# Side-chain replacements in a minibinder against a Bacteroidota outer membrane protein

The target was a Bacteroidota protein containing an outer membrane beta-barrel domain. Its site lay mainly on the beta strands, where leucines and aromatic side chains sat among glycines and threonines.

Target sequence: MRTLPIALIAICFGVFAQAQTTTEITDRNSWLKFGVNLGAPVSDISNVSSFVGGLELKGQLMETPHFGIGLTTGYNHFFPKENAQDFGAVPLGAFIRVYPGPSGFFAGLDAGYSLITGIRNADGGAYLKPQIGYHNYDWNIFGFYNHIFRSDANGAGIAHLGLGVTRNLRFN

Starting binder, 81 residues: SPAAKALVINAAMLFGGSGAMSPEEARELVRDFVEEVEDESEQEQLEKFRDRLKELLDKYDLPDPARKYGEFLLAIAEEAI

Predicted complex (target, then binder):
């Protein structure tokens, strides 16, 4: 019987729905997370890219004691190996983060659509970016895996593994 | 285009999630925009998105974090053009 994952999903949705109905979006309970990330391409893209550097912006629209929910975007530049073409990726998604305590461990997931820039005829795709790390009131430091799904004939996605640091910017 | 659609969905979630629009208004924004631009080139769709986002940012009184996120989306749209 496979009821535990469904129950966890339902519990997460229930907490999310309840937080939305009880929390108004204001300057006091919404903020930005802004920072940088560094990573290495993995999968087939590692044959043409050497290093990934990027900017990350999250708009946290709602927070409960144990959840953060909002929007995410940024820019990741895939630096080329010799004689290859560089390109960029622009994620456009939403995120959820789980905070077991007020500081310490967190886990999160970004999902949405990522644009690809700098390559003619390259389409973007859906993406997922699971992450785990440490947070406190001011900072988030995390490891992540970013995967852009593409439907070309070779089937390979664009993926990278890395580390990120963002600062919480509050406007209250 | 997929790019313009992703941008307008992200913008609709911003205005709907911030409370500036009702969920129904946010859905209509996406539907109306996609229908308006579906026969146009990708560049024309991105240009119309940029203009629409500027209008929305001027029309609604967003909390500062939401406004800054929307301005970042605008910068993304301008770079994509």
């Amino acid at each position: 019987m496979r009821t535990l994952p469904i129950a966890l999903i339902a519990i997460c949705f229930g907490v999310f729905a309840q937080a939305q109905t009880t929390t108004e979006i204001t300057d006091r309970n919404s903020w930005l997370k802004f920072g940088v990330n560094l990573g290495a391409p993995v999968s087939d893209i590692s044959n043409v890219s050497s290093f990934v550097g990027g900017l990350e912006l999250k708009g946290q629209l709602m927070e409960t004691p144990h959840f953060g929910i909002g929007l995410t975007t940024g820019y990741n530049h895939f630096f080329p190996k010799e004689n290859a073409q560089d390109f960029g990726a622009v994620p456009l998604g939403a995120f959820i983060r789980v905070y077991p305590g007020p500081s310490g461990f967190f886990a999160g997931l970004d999902a949405g659509y990522s644009l690809i820039t700098g390559i003619r005829n390259a389409d973007g795709g859906a993406y997922l970016k699971p992450q785990i790390g440490y947070h406190n009131y001011d900072w988030n430091i995390f490891g992540f895996y970013n995967h852009i799904f593409r439907s070309d004939a070779n089937g390979a996605g664009i993926a990278h593994l890395g580390l990120g640091v963002t600062r919480n910017l509050r406007f209250n | 285009s997929p790019a313009a659609k992703a941008l307008v969905i992200n913008a609709a979630m911003l205005f709907g999630g911030s409370g500036a629009m009702s969920p129904e208004e946010a859905r209509e924004l996406v539907r109306d925009f996609v229908e308006e631009v579906e026969d146009e080139s990708e560049q024309e769709q991105l240009e119309k998105f940029r203009d629409r986002l500027k209008e929305l940012l001027d029309k609604y009184d967003l909390p500062d974090p939401a406004r800054k996120y929307g301005e970042f989306l605008l910068a993304i749209a301008e770079e994509a053009i």

The starting binder met this surface with two helices. Helix 1 lay against the target's Leu71, Leu92, Tyr113 and Leu115, while helix 4 stretched from the target's Leu32 and Phe171 to Val90. All structures and binding effects were computed, and none was tested by experiment.

Each trial made one replacement in the baseline, meaning the best design up to that point.

## Trial 1: proline 65 to isoleucine

With proline 65 changed to isoleucine, the predicted binding verdict was strongly unfavorable. Near the start of helix 4, the binder's Pro65 had rested against the target's Asp27, Ser30, Trp31, Leu32 and Phe171. The variant could not be placed reliably. Proline restrains the backbone and suits a helix's first turn, which a branched side chain may not have replicated.

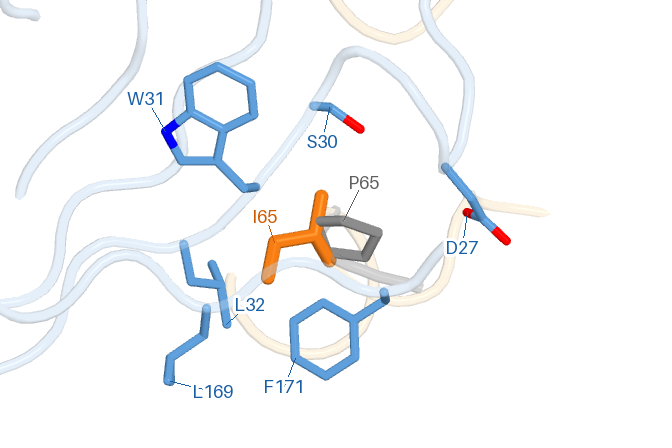
Proline 65 to isoleucine near the target's Trp31, Leu32 and Phe171, with the old side chain gray, the new one orange and target residues blue. Here and below, any dashes link polar atoms that lie close in one sampled model; the description keeps to bonds found in a majority of the models.

## Trial 2: asparagine 10 to leucine

The binder with asparagine 10 changed to leucine was predicted to fall far short of the baseline. Asn10, in helix 1, had touched the target's Leu92 and hydrogen-bonded to the backbone of Gly93. No dependable binding arrangement emerged. Leucine is similar in size but nonpolar, so it may have been a poor neighbor for that backbone.

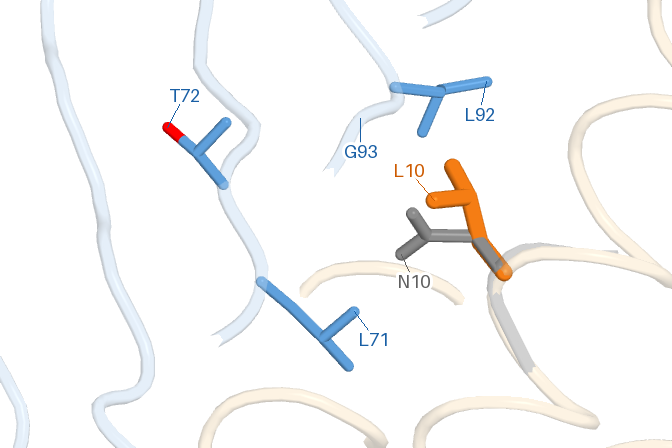
Asparagine 10 to leucine beside the target's Leu92 and Gly93.

## Trial 3: proline 2 to alanine

Modeled binding of the proline 2 to alanine variant was far below the baseline's. Pro2, at the start of helix 1, had lain against the target's Tyr113, and without it the binder's position became uncertain. Proline rings often sit well on aromatic faces, and alanine's methyl group probably offered too little in exchange.

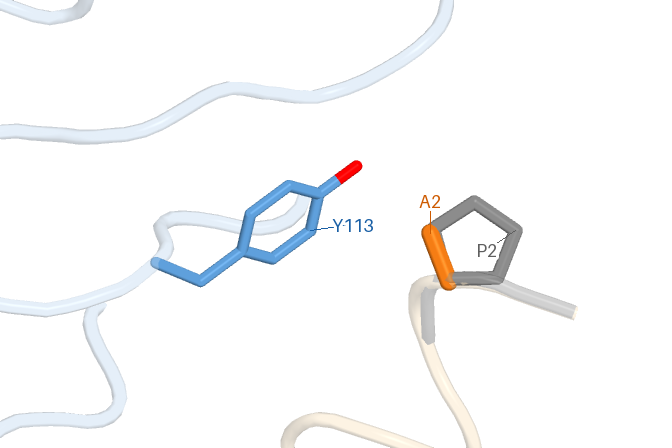
Proline 2 to alanine beside the target's Tyr113.

## Trial 4: tyrosine 69 to leucine

The tyrosine 69 to leucine variant was expected to bind much worse. From helix 4, Tyr69 had contacted the target's Leu57, Leu71, Thr72 and Thr73 and hydrogen-bonded to the Thr72 backbone. Leucine has neither the ring nor the hydroxyl, which may explain why no trustworthy complex was obtained.

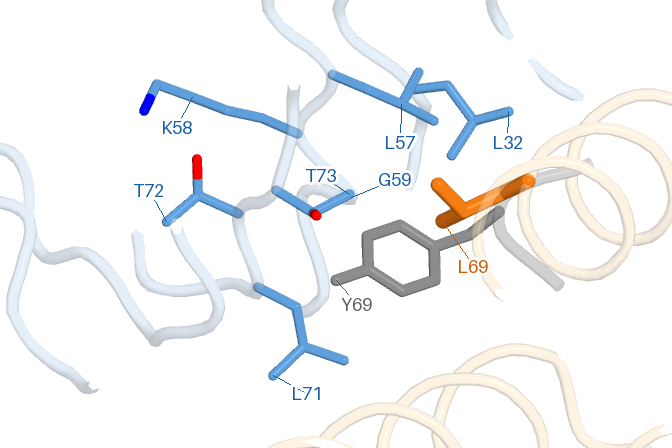
Tyrosine 69 to leucine among the target's Leu57, Leu71, Thr72 and Thr73.

## Trial 5: isoleucine 76 to leucine

Changing isoleucine 76 to leucine severely compromised predicted affinity. Ile76, farther along helix 4, had touched the target's Thr73 and Val90, whereas the variant had no reliable placement. These side chains differ only in branching, so shape may have mattered, although the contacts did not explain so large a loss.

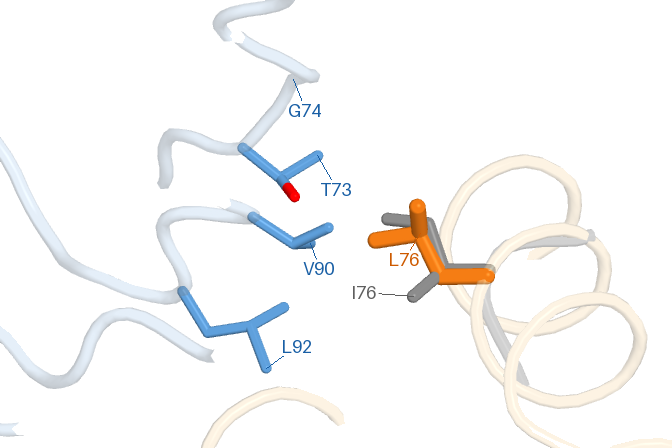
Isoleucine 76 to leucine near the target's Thr73 and Val90.

## Trial 6: alanine 3 to methionine

For alanine 3 to methionine, the computed verdict was unfavorable. Both side chains reached from helix 1 to the target's Leu115, so the longer one found no new partner. Elsewhere, the binder's Met13 gained the target's Cys12 and Phe16, while the binder's Pro63 left Thr26. These changes did not clearly account for the decline.

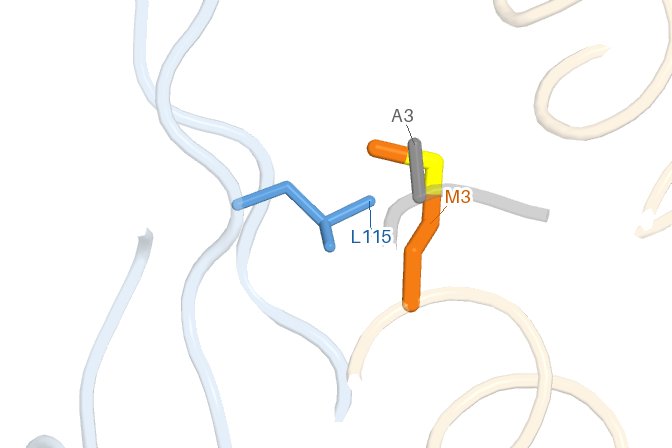
Alanine 3 to methionine beside the target's Leu115.

## Trial 7: proline 2 to tryptophan

The binder with proline 2 changed to tryptophan greatly underperformed the baseline in the prediction. Trp2 kept the target's Tyr113 and added Ile6, and the binder's Met13 picked up the target's Phe16. Since both a smaller and a larger residue fared badly, proline's shape or rigidity probably counted for more than contact area.

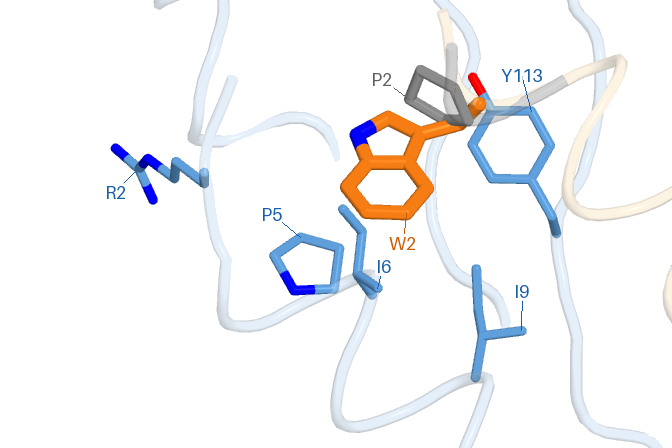
Proline 2 to tryptophan near the target's Ile6 and Tyr113.

## Trial 8: leucine 7 to phenylalanine

Predicted binding of the leucine 7 to phenylalanine variant surpassed the baseline's. Leu7 had touched the target's Leu92, while Phe7 spanned Leu92 and Leu115, and the binder's Ala6 also met Leu92. The broader ring plausibly covered this hydrophobic patch better.

At the other helix, the binder's Asp64 lost both a backbone hydrogen bond and a potentially repulsive approach to the target's Asp27, and the binder's Pro63 left Thr26. Those changes may also have contributed. Phe7 was carried into the new baseline.

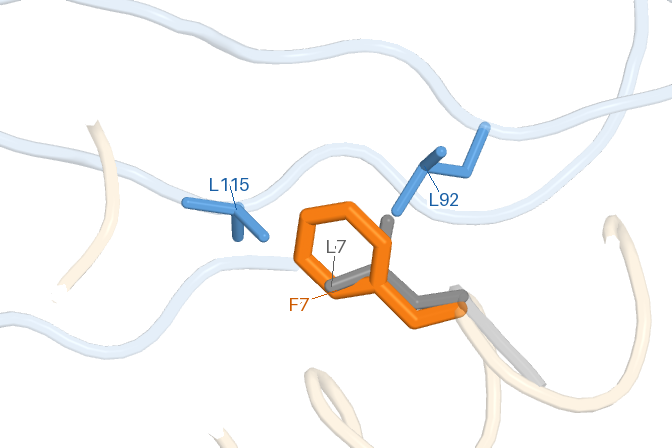
Leucine 7 to phenylalanine beside the target's Leu92 and Leu115.

## Trial 9: tyrosine 69 to phenylalanine

The tyrosine 69 to phenylalanine variant was expected to bind far worse. In this baseline, Tyr69 also reached the target's Leu32, Lys58 and Gly59. Phe69 preserved most of the contacts but lost Leu32 and the hydrogen bond to the Thr72 backbone. Only the hydroxyl had been removed, which suggested that this group mattered greatly.

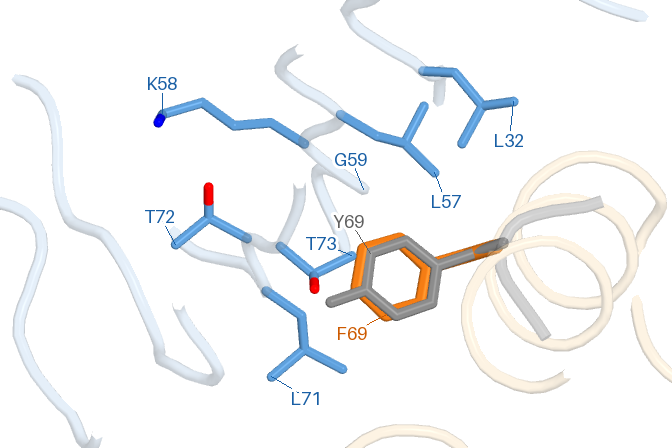
Tyrosine 69 to phenylalanine among the target's Leu32, Leu57 and Thr72.

## Trial 10: asparagine 10 to tyrosine

Changing asparagine 10 to tyrosine sharply reduced modeled affinity. Tyr10 gave up the target's Leu92 and Gly93 for Leu71, Thr72 and Thr73, hydrogen-bonding to the Thr72 backbone. The binder shifted, and its Tyr69 no longer nestled against Thr72. The long side chain may have intruded on the spot that Tyr69 needed.

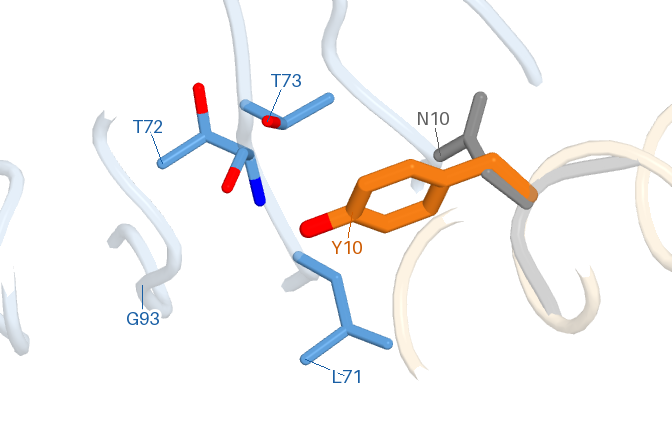
Asparagine 10 to tyrosine near the target's Leu71, Thr72 and Thr73.

## Trial 11: tyrosine 69 to leucine

Tyrosine 69 to leucine, now made alongside Phe7, drew a strongly unfavorable binding prediction. The variant again could not be positioned with confidence. Phe7 apparently could not compensate for losing tyrosine's reach across the target strands and its bond to Thr72.

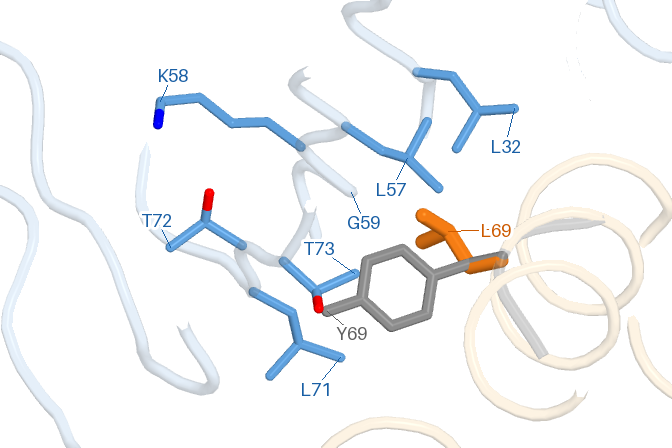
Tyrosine 69 to leucine near the target's Leu57, Gly59 and Thr72.

## Trial 12: asparagine 10 to histidine

The binder with asparagine 10 changed to histidine was predicted to outbind the baseline by a wide margin. His10 contacted the target's Leu71, Leu92 and Gly93, though without asparagine's hydrogen bond. The binder's Tyr69 gained a hydrogen bond to the target's Thr73 backbone, and its Phe72 met the target's Cys12.

The Gly93 bond was therefore dispensable. A compact polar ring probably filled the space better than asparagine while avoiding leucine's lack of polarity and tyrosine's length. His10 joined Phe7 in the baseline.

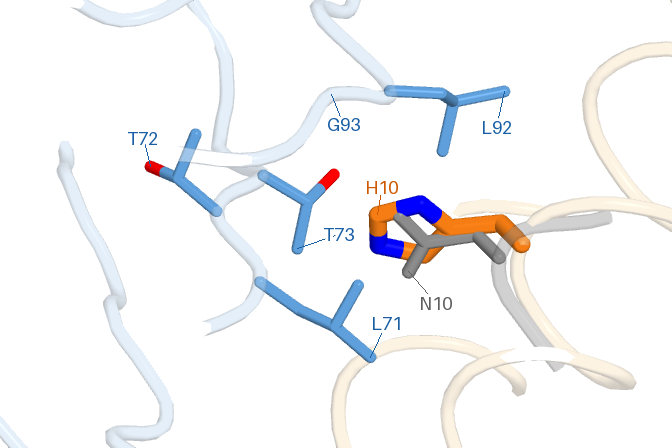
Asparagine 10 to histidine among the target's Leu71, Leu92 and Gly93.

## Trial 13: glycine 17 to histidine

Computed binding of the glycine 17 to histidine variant roughly paralleled the baseline's. Gly17, in helix 1, had only grazed the target's Leu61. His17 reached Phe16, Ala19, Ile25 and Leu61, and its backbone hydrogen-bonded to that of Ile25. The binder moved, its Glu79 meeting the target's Tyr75 and its Ile76 leaving Leu8. Gains and losses may have canceled, and Gly17 was retained.

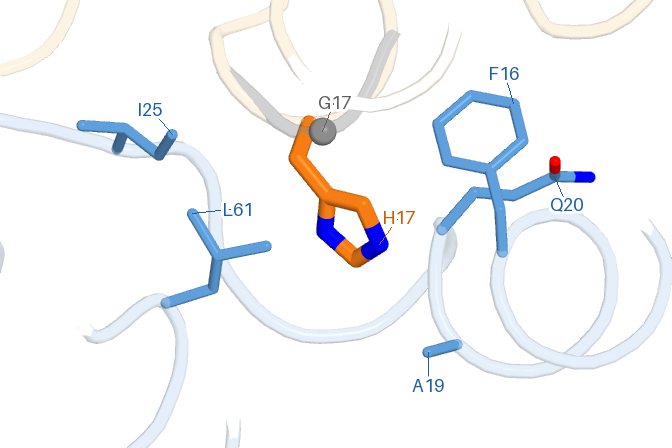
Glycine 17 to histidine near the target's Phe16, Ala19, Ile25 and Leu61.

## Trial 14: isoleucine 76 to tyrosine

The isoleucine 76 to tyrosine variant was expected to bind much more weakly. Ile76 had contacted the target's Leu8 and Val90 in this baseline, and the variant yielded no credible arrangement. Together with the leucine result, this suggested a preference for isoleucine's particular shape.

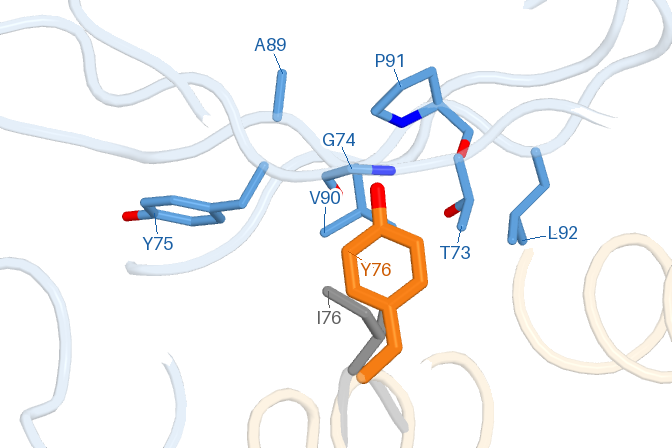
Isoleucine 76 to tyrosine near the target's Thr73, Tyr75 and Val90.

## Trial 15: proline 65 to isoleucine

Changing proline 65 to isoleucine, this time with Phe7 and His10 present, lowered predicted affinity. The binder shifted, and Ile65 met the target's Phe34 and Leu169 in place of Leu32 and Phe171. The binder's Asp64 also left Phe171. Its His10 gained the target's Thr72, but its Tyr69 lost close contact there and the hydrogen bond to Thr73. Proline may have helped hold helix 4 in register.

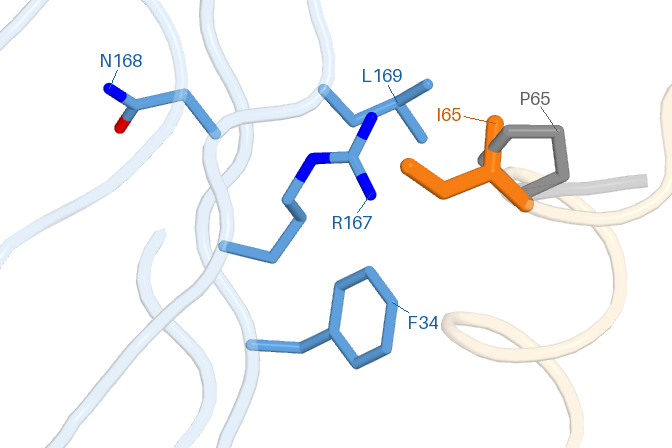
Proline 65 to isoleucine near the target's Phe34 and Leu169.

## Trial 16: tyrosine 69 to isoleucine

For tyrosine 69 to isoleucine, the modeled verdict was heavily unfavorable. Tyr69 had been hydrogen-bonding to the backbones of the target's Thr72 and Thr73, and the variant's placement was unresolved. Like leucine and phenylalanine, isoleucine lacks the hydroxyl that probably anchored this position.

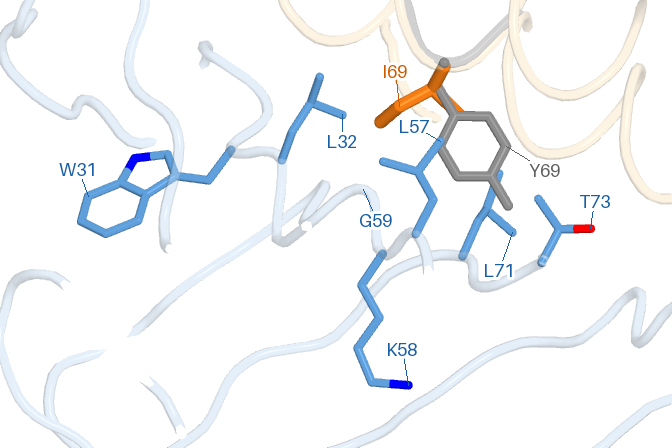
Tyrosine 69 to isoleucine near the target's Leu57, Leu71 and Thr73.

## The resulting design

The best design combined leucine 7 to phenylalanine with asparagine 10 to histidine. It had a confidently modeled interface and was predicted to bind far better than the starting binder.

Final sequence: SPAAKAFVIHAAMLFGGSGAMSPEEARELVRDFVEEVEDESEQEQLEKFRDRLKELLDKYDLPDPARKYGEFLLAIAEEAI

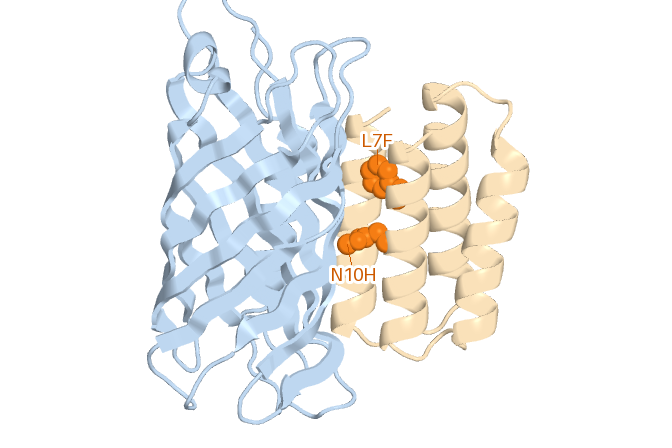
The final complex, with the target pale blue, the binder pale orange and the side chains that differ from the start as orange spheres.

## What the predictions favored

On helix 4, the predictions favored tyrosine at binder position 69, with its ring across the target strands and its hydroxyl available to the Thr72 and Thr73 backbones. They also favored Pro65 against the target's Leu32 and Phe171, and Ile76 against Leu8 and Val90. The binder's Phe72 contacted the target's Cys12, Leu57, Thr73 and Gly74 but was never varied.

On helix 1, they favored Pro2 against the target's Tyr113, a small residue at position 3, phenylalanine at 7 across Leu92 and Leu115, and a compact polar ring at 10 beside Leu71 and Gly93.

The changes to avoid were replacing either of these prolines, removing the Tyr69 hydroxyl, putting leucine or tyrosine at 10 or 76, and lengthening position 3 to methionine. Added contacts alone, as at positions 2 and 17, did not raise predicted affinity.